Biochemist: What surface does this nanobody cover on its target, a helix-turn-helix transcriptional regulator from Nitrososphaeria? Here are the sequences, numbered sequentially rather than by an antibody scheme.

Target: MSINIRKLSLKAKLFRGLADTTRLSILECLRNGERTTSEIVRETNQNQSNISNHLACLLDCGLVRNRREGKKVFYNLNNERVAKFLEESDIVLAEIISGLYKCVNYNDESTMINIRK

Starting binder: DVQLVESGGGLVQPGGSLRLSCAASESIIRHYTMAWYRQGPGEQRELVAVIASSGRKAYADSVKGRFTISRDNAKNMVYLLMSNLRPEDTAVYYCNRFLGGPWGQGTQVTVSS

Structural biologist: It covers two helical stretches. One presents Glu28, Arg31 and Asn32 to the binder's CDR1. The other mixes acidic Glu87, Glu88 and Asp90 with nonpolar Ile91, Leu93, Ala94 and Ile97, and meets all three CDRs. Every structure and outcome here is computed, not measured in an assay.

Biochemist: How does the first design, Y32F/A52G, rate for predicted affinity?

Structural biologist: Negative, most likely. Binder Tyr32 hydrogen-bonds to the backbone of target Glu28 and rests against Glu28, Arg31 and Asn32. Phenylalanine, lacking the hydroxyl, keeps only the Asn32 contact. In CDR2, Gly52 gives up most of alanine's packing on target Glu87 and Ile91. Either loss could matter.

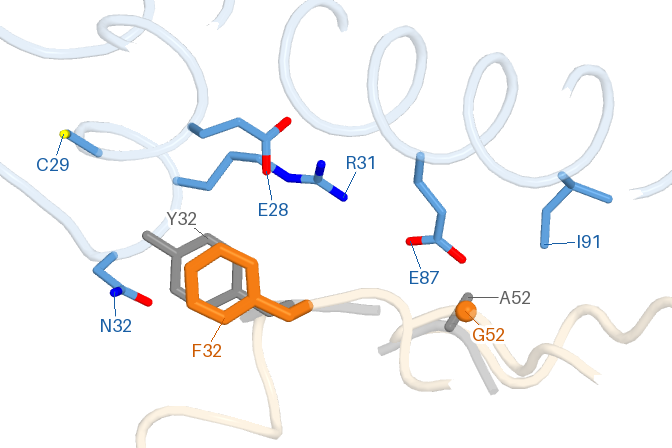
Y32F/A52G near target Glu28, Asn32, Glu87 and Ile91, with old side chains gray, new ones orange and target residues blue. Here and below, any dashes link polar atoms that lie close in one sampled model; the discussion ignores those that don't recur across predictions.

Biochemist: Is T33S/A52L a predicted upgrade?

Structural biologist: No, a large downgrade, with no reliable placement of the binder. In CDR1, Thr33 packs and hydrogen-bonds against target Asp90, and serine lacks its methyl group. Leucine may also be too bulky where Ala52 fits against the helix.

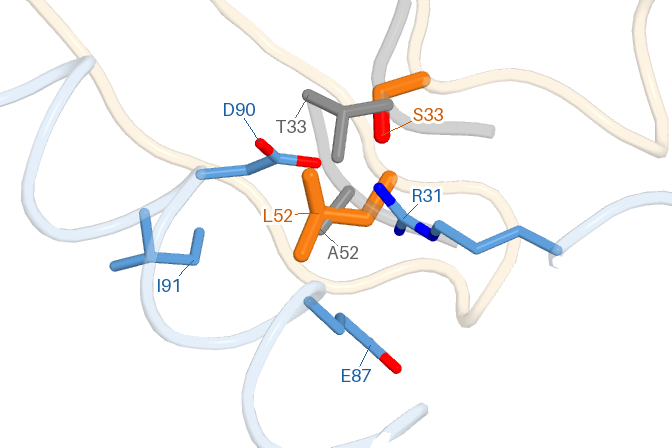
T33S/A52L near target Glu87, Asp90 and Ile91.

Biochemist: Is S53T predicted to strengthen or weaken binding?

Structural biologist: Neither; it stays about the same. Like serine, this CDR2 threonine bonds to target Glu87 through both backbone and side chain. The pose shifts and binder Ser54 loses a bond to Glu87, apparently at little cost.

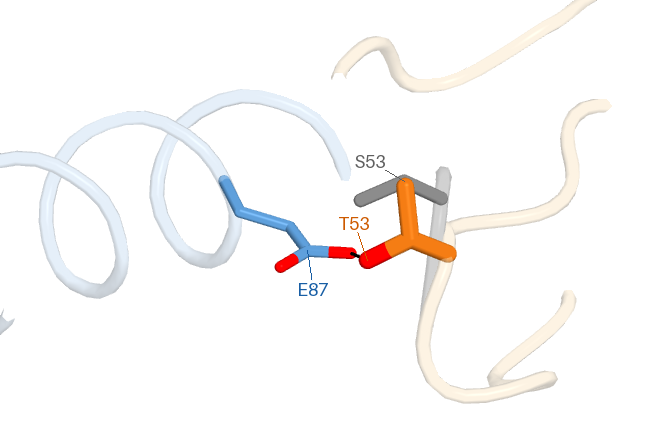
S53T beside target Glu87.

Biochemist: Is modelled binding worse or better with Y32K?

Structural biologist: Better, making this the best design so far. Lysine trades the ring's packing for a salt bridge to target Glu28 and keeps the bond to its backbone. The pose shifts, bringing binder Leu99 onto Glu28 and binder Asp61 onto target Leu100, so the gain may reflect both charge pairing and repositioning.

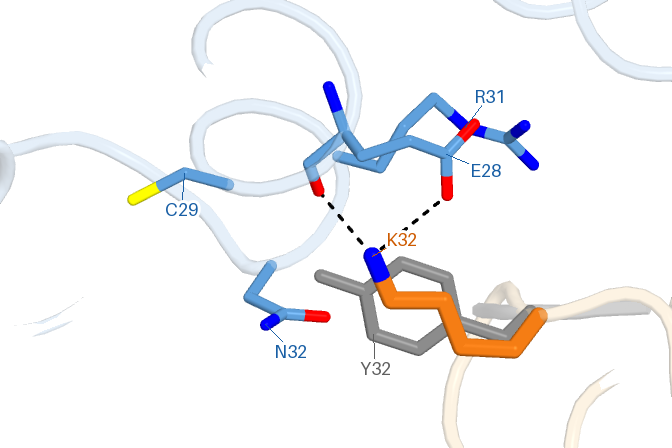
Y32K near target Glu28, Arg31 and Asn32.

Biochemist: With K32D/S53N/L99R, would the predicted complex be more or less stable?

Structural biologist: Far less stable. Binder Asp32 puts a negative charge beside target Glu28, turning attraction into likely repulsion. Asn53 loses serine's bonds to target Glu87, while Arg99 in CDR3 packs against Glu28 as leucine does. The pose shifts too, so charge is only one suspect.

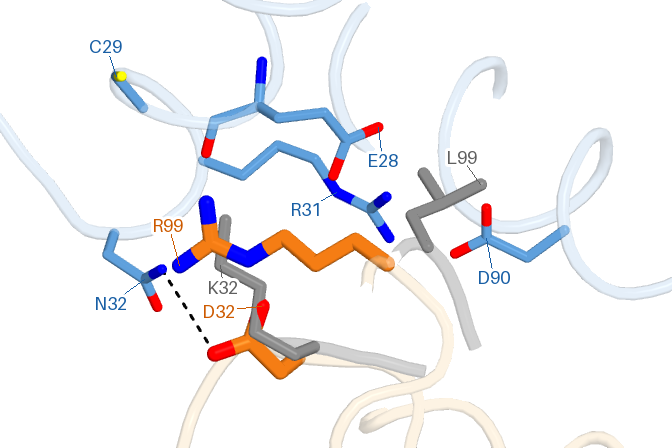
K32D/L99R near target Glu28, Arg31 and Asn32.

Biochemist: Assume T33D/S53T/Y59F goes in. Is binding predicted to drop?

Structural biologist: Yes, sharply, and the model cannot settle on a complex. Binder Tyr59 only grazes the target, and S53T alone is tolerated. That suggests Asp33, which would face the like charge of target Asp90 where threonine offers a hydrogen bond.

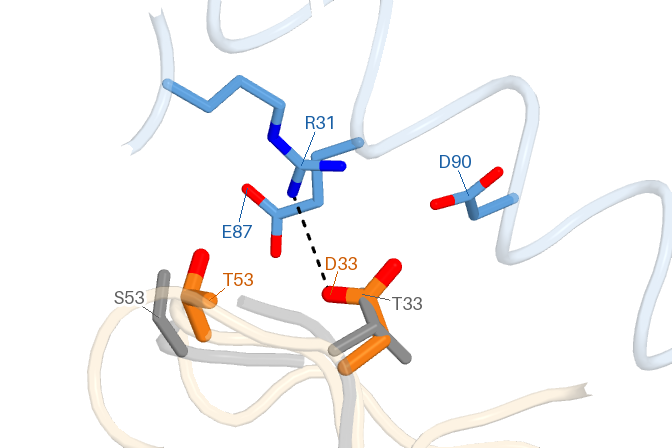
T33D/S53T near target Arg31, Glu87 and Asp90.

Biochemist: How does A52K/A58F rate for predicted affinity?

Structural biologist: Strongly negative, with no dependable pose. Both CDR2 alanines lie against the helix, Ala52 on target Glu87 and Ile91, and Ala58 on target Glu95. Lysine might seem suited to the nearby acids, but may lack room. The two replacements aren't separated here.

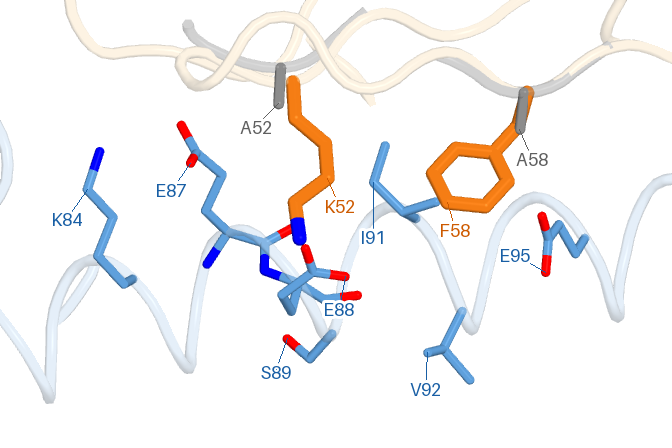
A52K/A58F laid onto the earlier pose, near target Glu87, Ile91 and Glu95.

Biochemist: Is R30K/H31G/A52G a predicted upgrade?

Structural biologist: Yes, and it becomes the best design so far. In CDR1, Lys30 makes a backbone hydrogen bond to target Asn32, which arginine only skims. Gly31 swaps histidine's packing on target Arg31 for a backbone bond, and binder Lys32 and Thr33 also reach Arg31. Gly52 makes little contact, and Lys32 loses its salt bridge. Perhaps the loop settles closer, but no single replacement can take the credit.

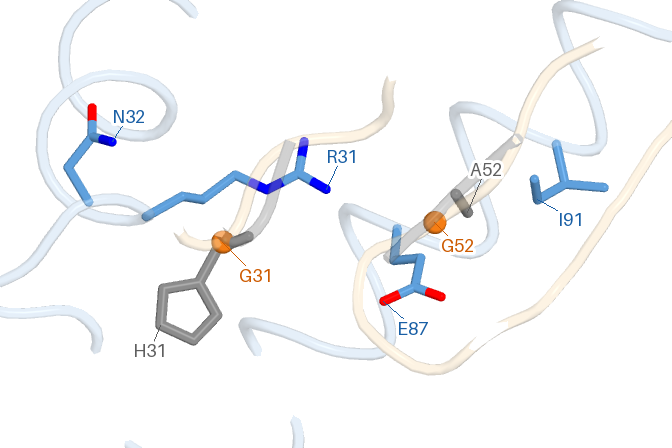
H31G/A52G near target Arg31, Asn32, Glu87 and Ile91.

Biochemist: Is G52H/F98H predicted to strengthen or weaken binding?

Structural biologist: To weaken it greatly, leaving no trustworthy pose. Phe98 in CDR3 covers target Asp90, Leu93, Ala94 and Ile97, a mostly nonpolar patch that probably suits histidine less. His52 also adds a ring where space seems tight.

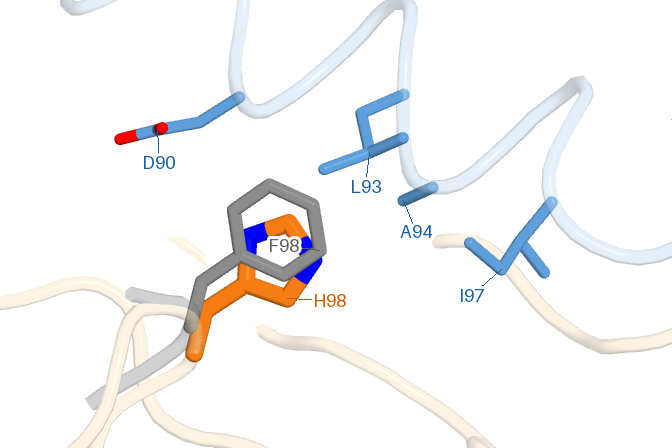
F98H near target Asp90, Leu93, Ala94 and Ile97.

Biochemist: Is modelled binding worse or better with K32Y/S53W?

Structural biologist: Better, and both carry forward. Binder Lys32, now without its salt bridge, touches target Glu28 and Arg31 and bonds to Asn32. Tyrosine packs against all three and restores the bond to Glu28's backbone. Trp53 bonds to target Glu87 through its backbone in place of serine's side chain, while binder Gly31 loses its bond. Which residue suits position 32 may depend on the surrounding loop.

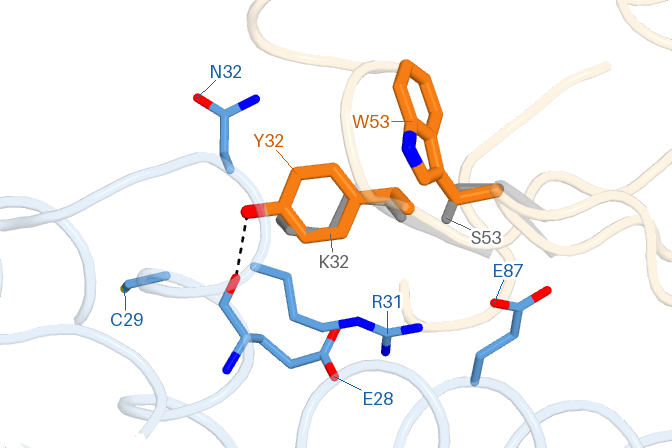
K32Y/S53W near target Glu28, Arg31, Asn32 and Glu87.

Biochemist: With T33R/G52R, would the predicted complex be more or less stable?

Structural biologist: Much less stable, with no credible docking. Binder Thr33 bonds to both target Arg31 and Asp90, and Gly52 sits just off target Glu87 and Ile91. Despite the acids nearby, two long arginines probably crowd these sites.

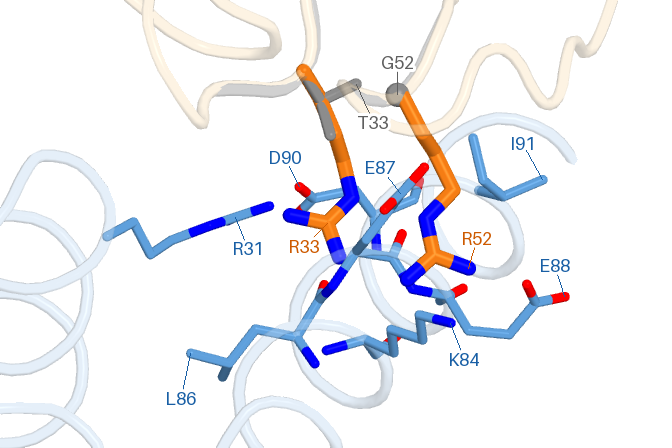
T33R/G52R laid onto the earlier pose, near target Arg31, Glu87, Asp90 and Ile91.

Biochemist: Assume R56S/A58F goes in. Is binding predicted to drop?

Structural biologist: No, it's predicted to rise, giving a new best design so far. In CDR2, Arg56 forms a salt bridge with target Glu88 and leans on Ile91. Serine keeps the Ile91 contact and hydrogen-bonds to target Lys84, Glu87 and Glu88, its hydroxyl able to both donate and accept. Phe58 extends alanine's contact with target Glu95 to Ala94 and Ser98. Either could help, and the ring's fit suggests that Lys52 is the liability in A52K/A58F.

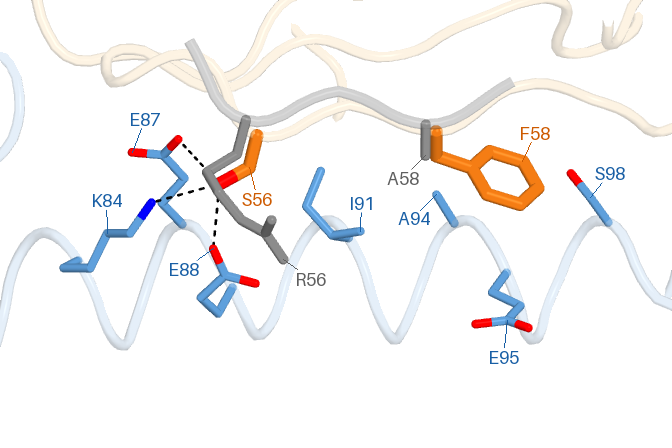
R56S/A58F near target Lys84, Glu87, Glu88, Ala94, Glu95 and Ser98.

Biochemist: How does V50D/G55N/F98I rate for predicted affinity?

Structural biologist: Strongly negative, and the binder's position becomes uncertain. In CDR2, Asp50 would put a charge near nonpolar target Ile91 and Ala94, which valine lightly touches. Asn55 adds bulk beside target Glu87, and Ile98 removes the ring covering target Leu93 and Ala94. Any could contribute.

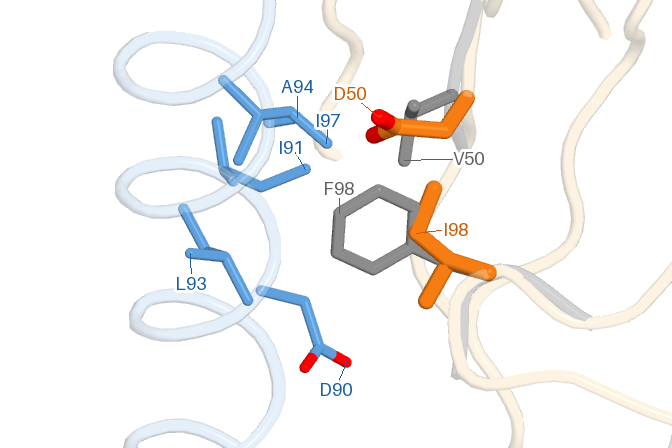
V50D/F98I laid onto the earlier pose, near target Ile91, Leu93 and Ala94.

Biochemist: Is T33V/F98E a predicted upgrade?

Structural biologist: No, a major downgrade. Binder Val33 resembles threonine in shape and packs on target Glu87 and Asp90, but cannot bond to Arg31 or Asp90. Binder Glu98 gains a bond to the backbone of target Ala94, yet loses the ring's packing on Leu93 and Ala94 and brings a like charge near Asp90.

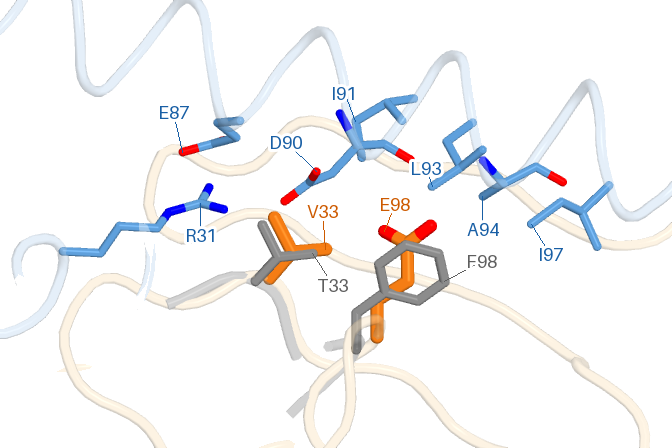
T33V/F98E near target Arg31, Asp90, Leu93 and Ala94.

Biochemist: Is Y32F/S56I predicted to strengthen or weaken binding?

Structural biologist: To weaken it. Both replacements keep their packing but remove a hydroxyl. Binder Phe32 loses the bond to target Glu28, and binder Ile56 loses those to target Lys84, Glu87 and Glu88. Neighboring contacts rearrange too, but packing apparently cannot make up for these bonds.

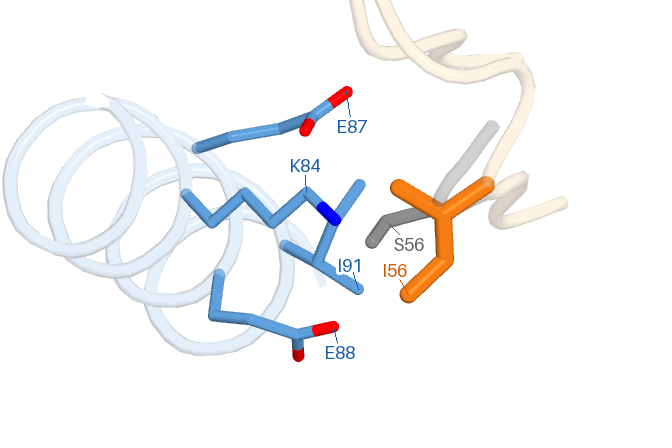
S56I near target Lys84, Glu87, Glu88 and Ile91.

Biochemist: Is modelled binding worse or better with K30G/S56G?

Structural biologist: Far worse. Binder Gly30 loses lysine's backbone bond to target Asn32. Gly56 gives up serine's hydrogen bonds and only brushes target Glu87 and Ile91. Two glycines may also make the loops floppier.

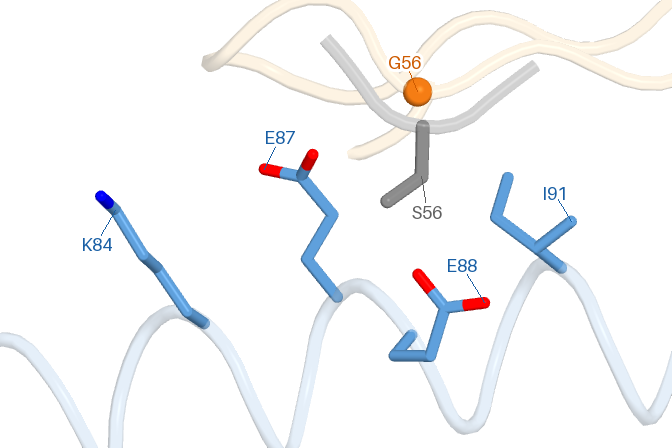
S56G near target Lys84, Glu87, Glu88 and Ile91.

Biochemist: With T33L, would the predicted complex be more or less stable?

Structural biologist: Less stable. Leucine spreads over target Glu87, Asp90 and Ile91 but forfeits threonine's bonds to target Arg31 and Asp90. As a lone replacement, it suggests those bonds are worth more than extra packing.

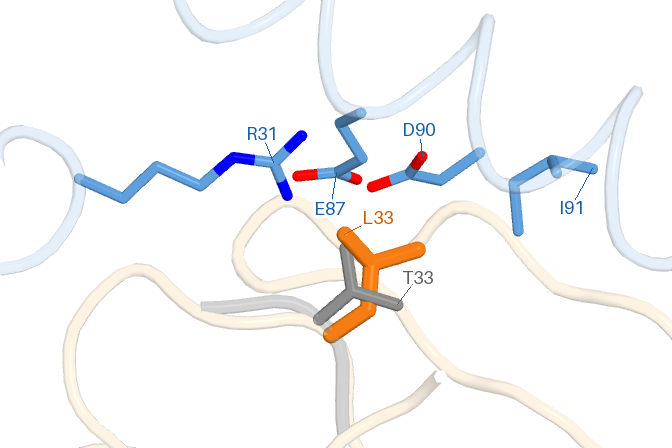
T33L near target Arg31, Glu87, Asp90 and Ile91.

Biochemist: Assume S27L/K30H/F98V goes in. Is binding predicted to drop?

Structural biologist: Yes, it's predicted to drop. In CDR1, Leu27 stays as peripheral as serine, and His30 keeps the backbone bond to target Asn32 while adding packing. The likelier cause is binder Val98, which still touches target Asp90 but no longer reaches Leu93 or Ala94.

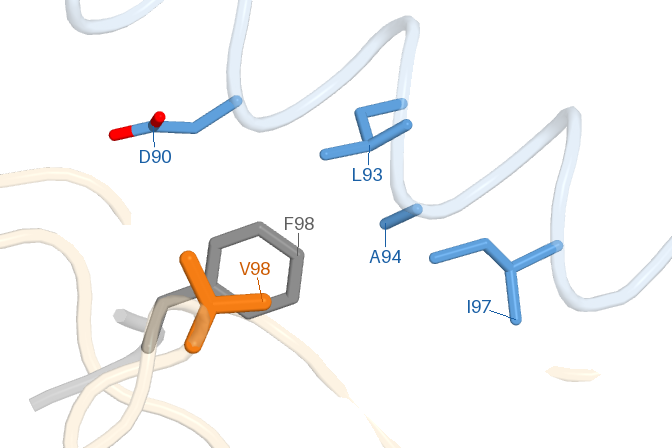
F98V near target Asp90, Leu93 and Ala94.

Biochemist: How does S27Q rate for predicted affinity?

Structural biologist: Null, most likely, so it isn't kept. Serine and glutamine alike make only glancing contact with target Asn32.

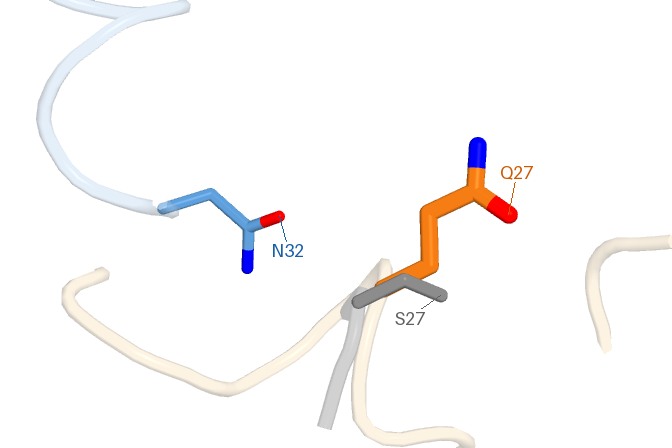
S27Q beside target Asn32.

Biochemist: Which design comes out best overall?

Structural biologist: The one carrying R30K/H31G/A52G/S53W/R56S/A58F, with tyrosine restored at position 32. It is predicted to bind far better than the starting binder, and its interface is modelled with confidence.

Its sequence is: DVQLVESGGGLVQPGGSLRLSCAASESIIKGYTMAWYRQGPGEQRELVAVIGWSGSKFYADSVKGRFTISRDNAKNMVYLLMSNLRPEDTAVYYCNRFLGGPWGQGTQVTVSS

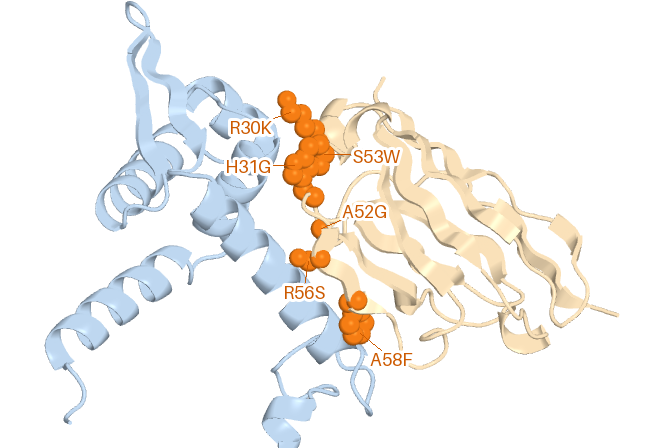
The final complex, with the target pale blue, the binder pale orange and side chains that differ from the start as orange spheres.

Biochemist: So what does this target want from a binder?

Structural biologist: The predictions favor hydroxyl groups against its charged and polar residues. Binder Thr33 bridges target Arg31 and Asp90, while binder Ser54 and Ser56 engage target Lys84 and Glu87, with Ser56 also reaching Glu88. Position 32 favors a hydrogen-bond donor for the backbone of target Glu28, tyrosine in the final loop, and the CDR1 backbone holds target Asn32.

Further along the long helix they favor aromatic rings: binder Phe98 over target Leu93 and Ala94, and binder Phe58 over target Ala94, Glu95 and Ser98. Binder position 52 appears to need glycine or alanine, whereas 27 and 53 seem more tolerant.

Although most of these replacements come in combination, the predictions argue against bulk at 52, acids at 32, 33 or 98 facing the target's own acids, losing the ring at 98, and trading the hydroxyls at 33 and 56 for nonpolar packing.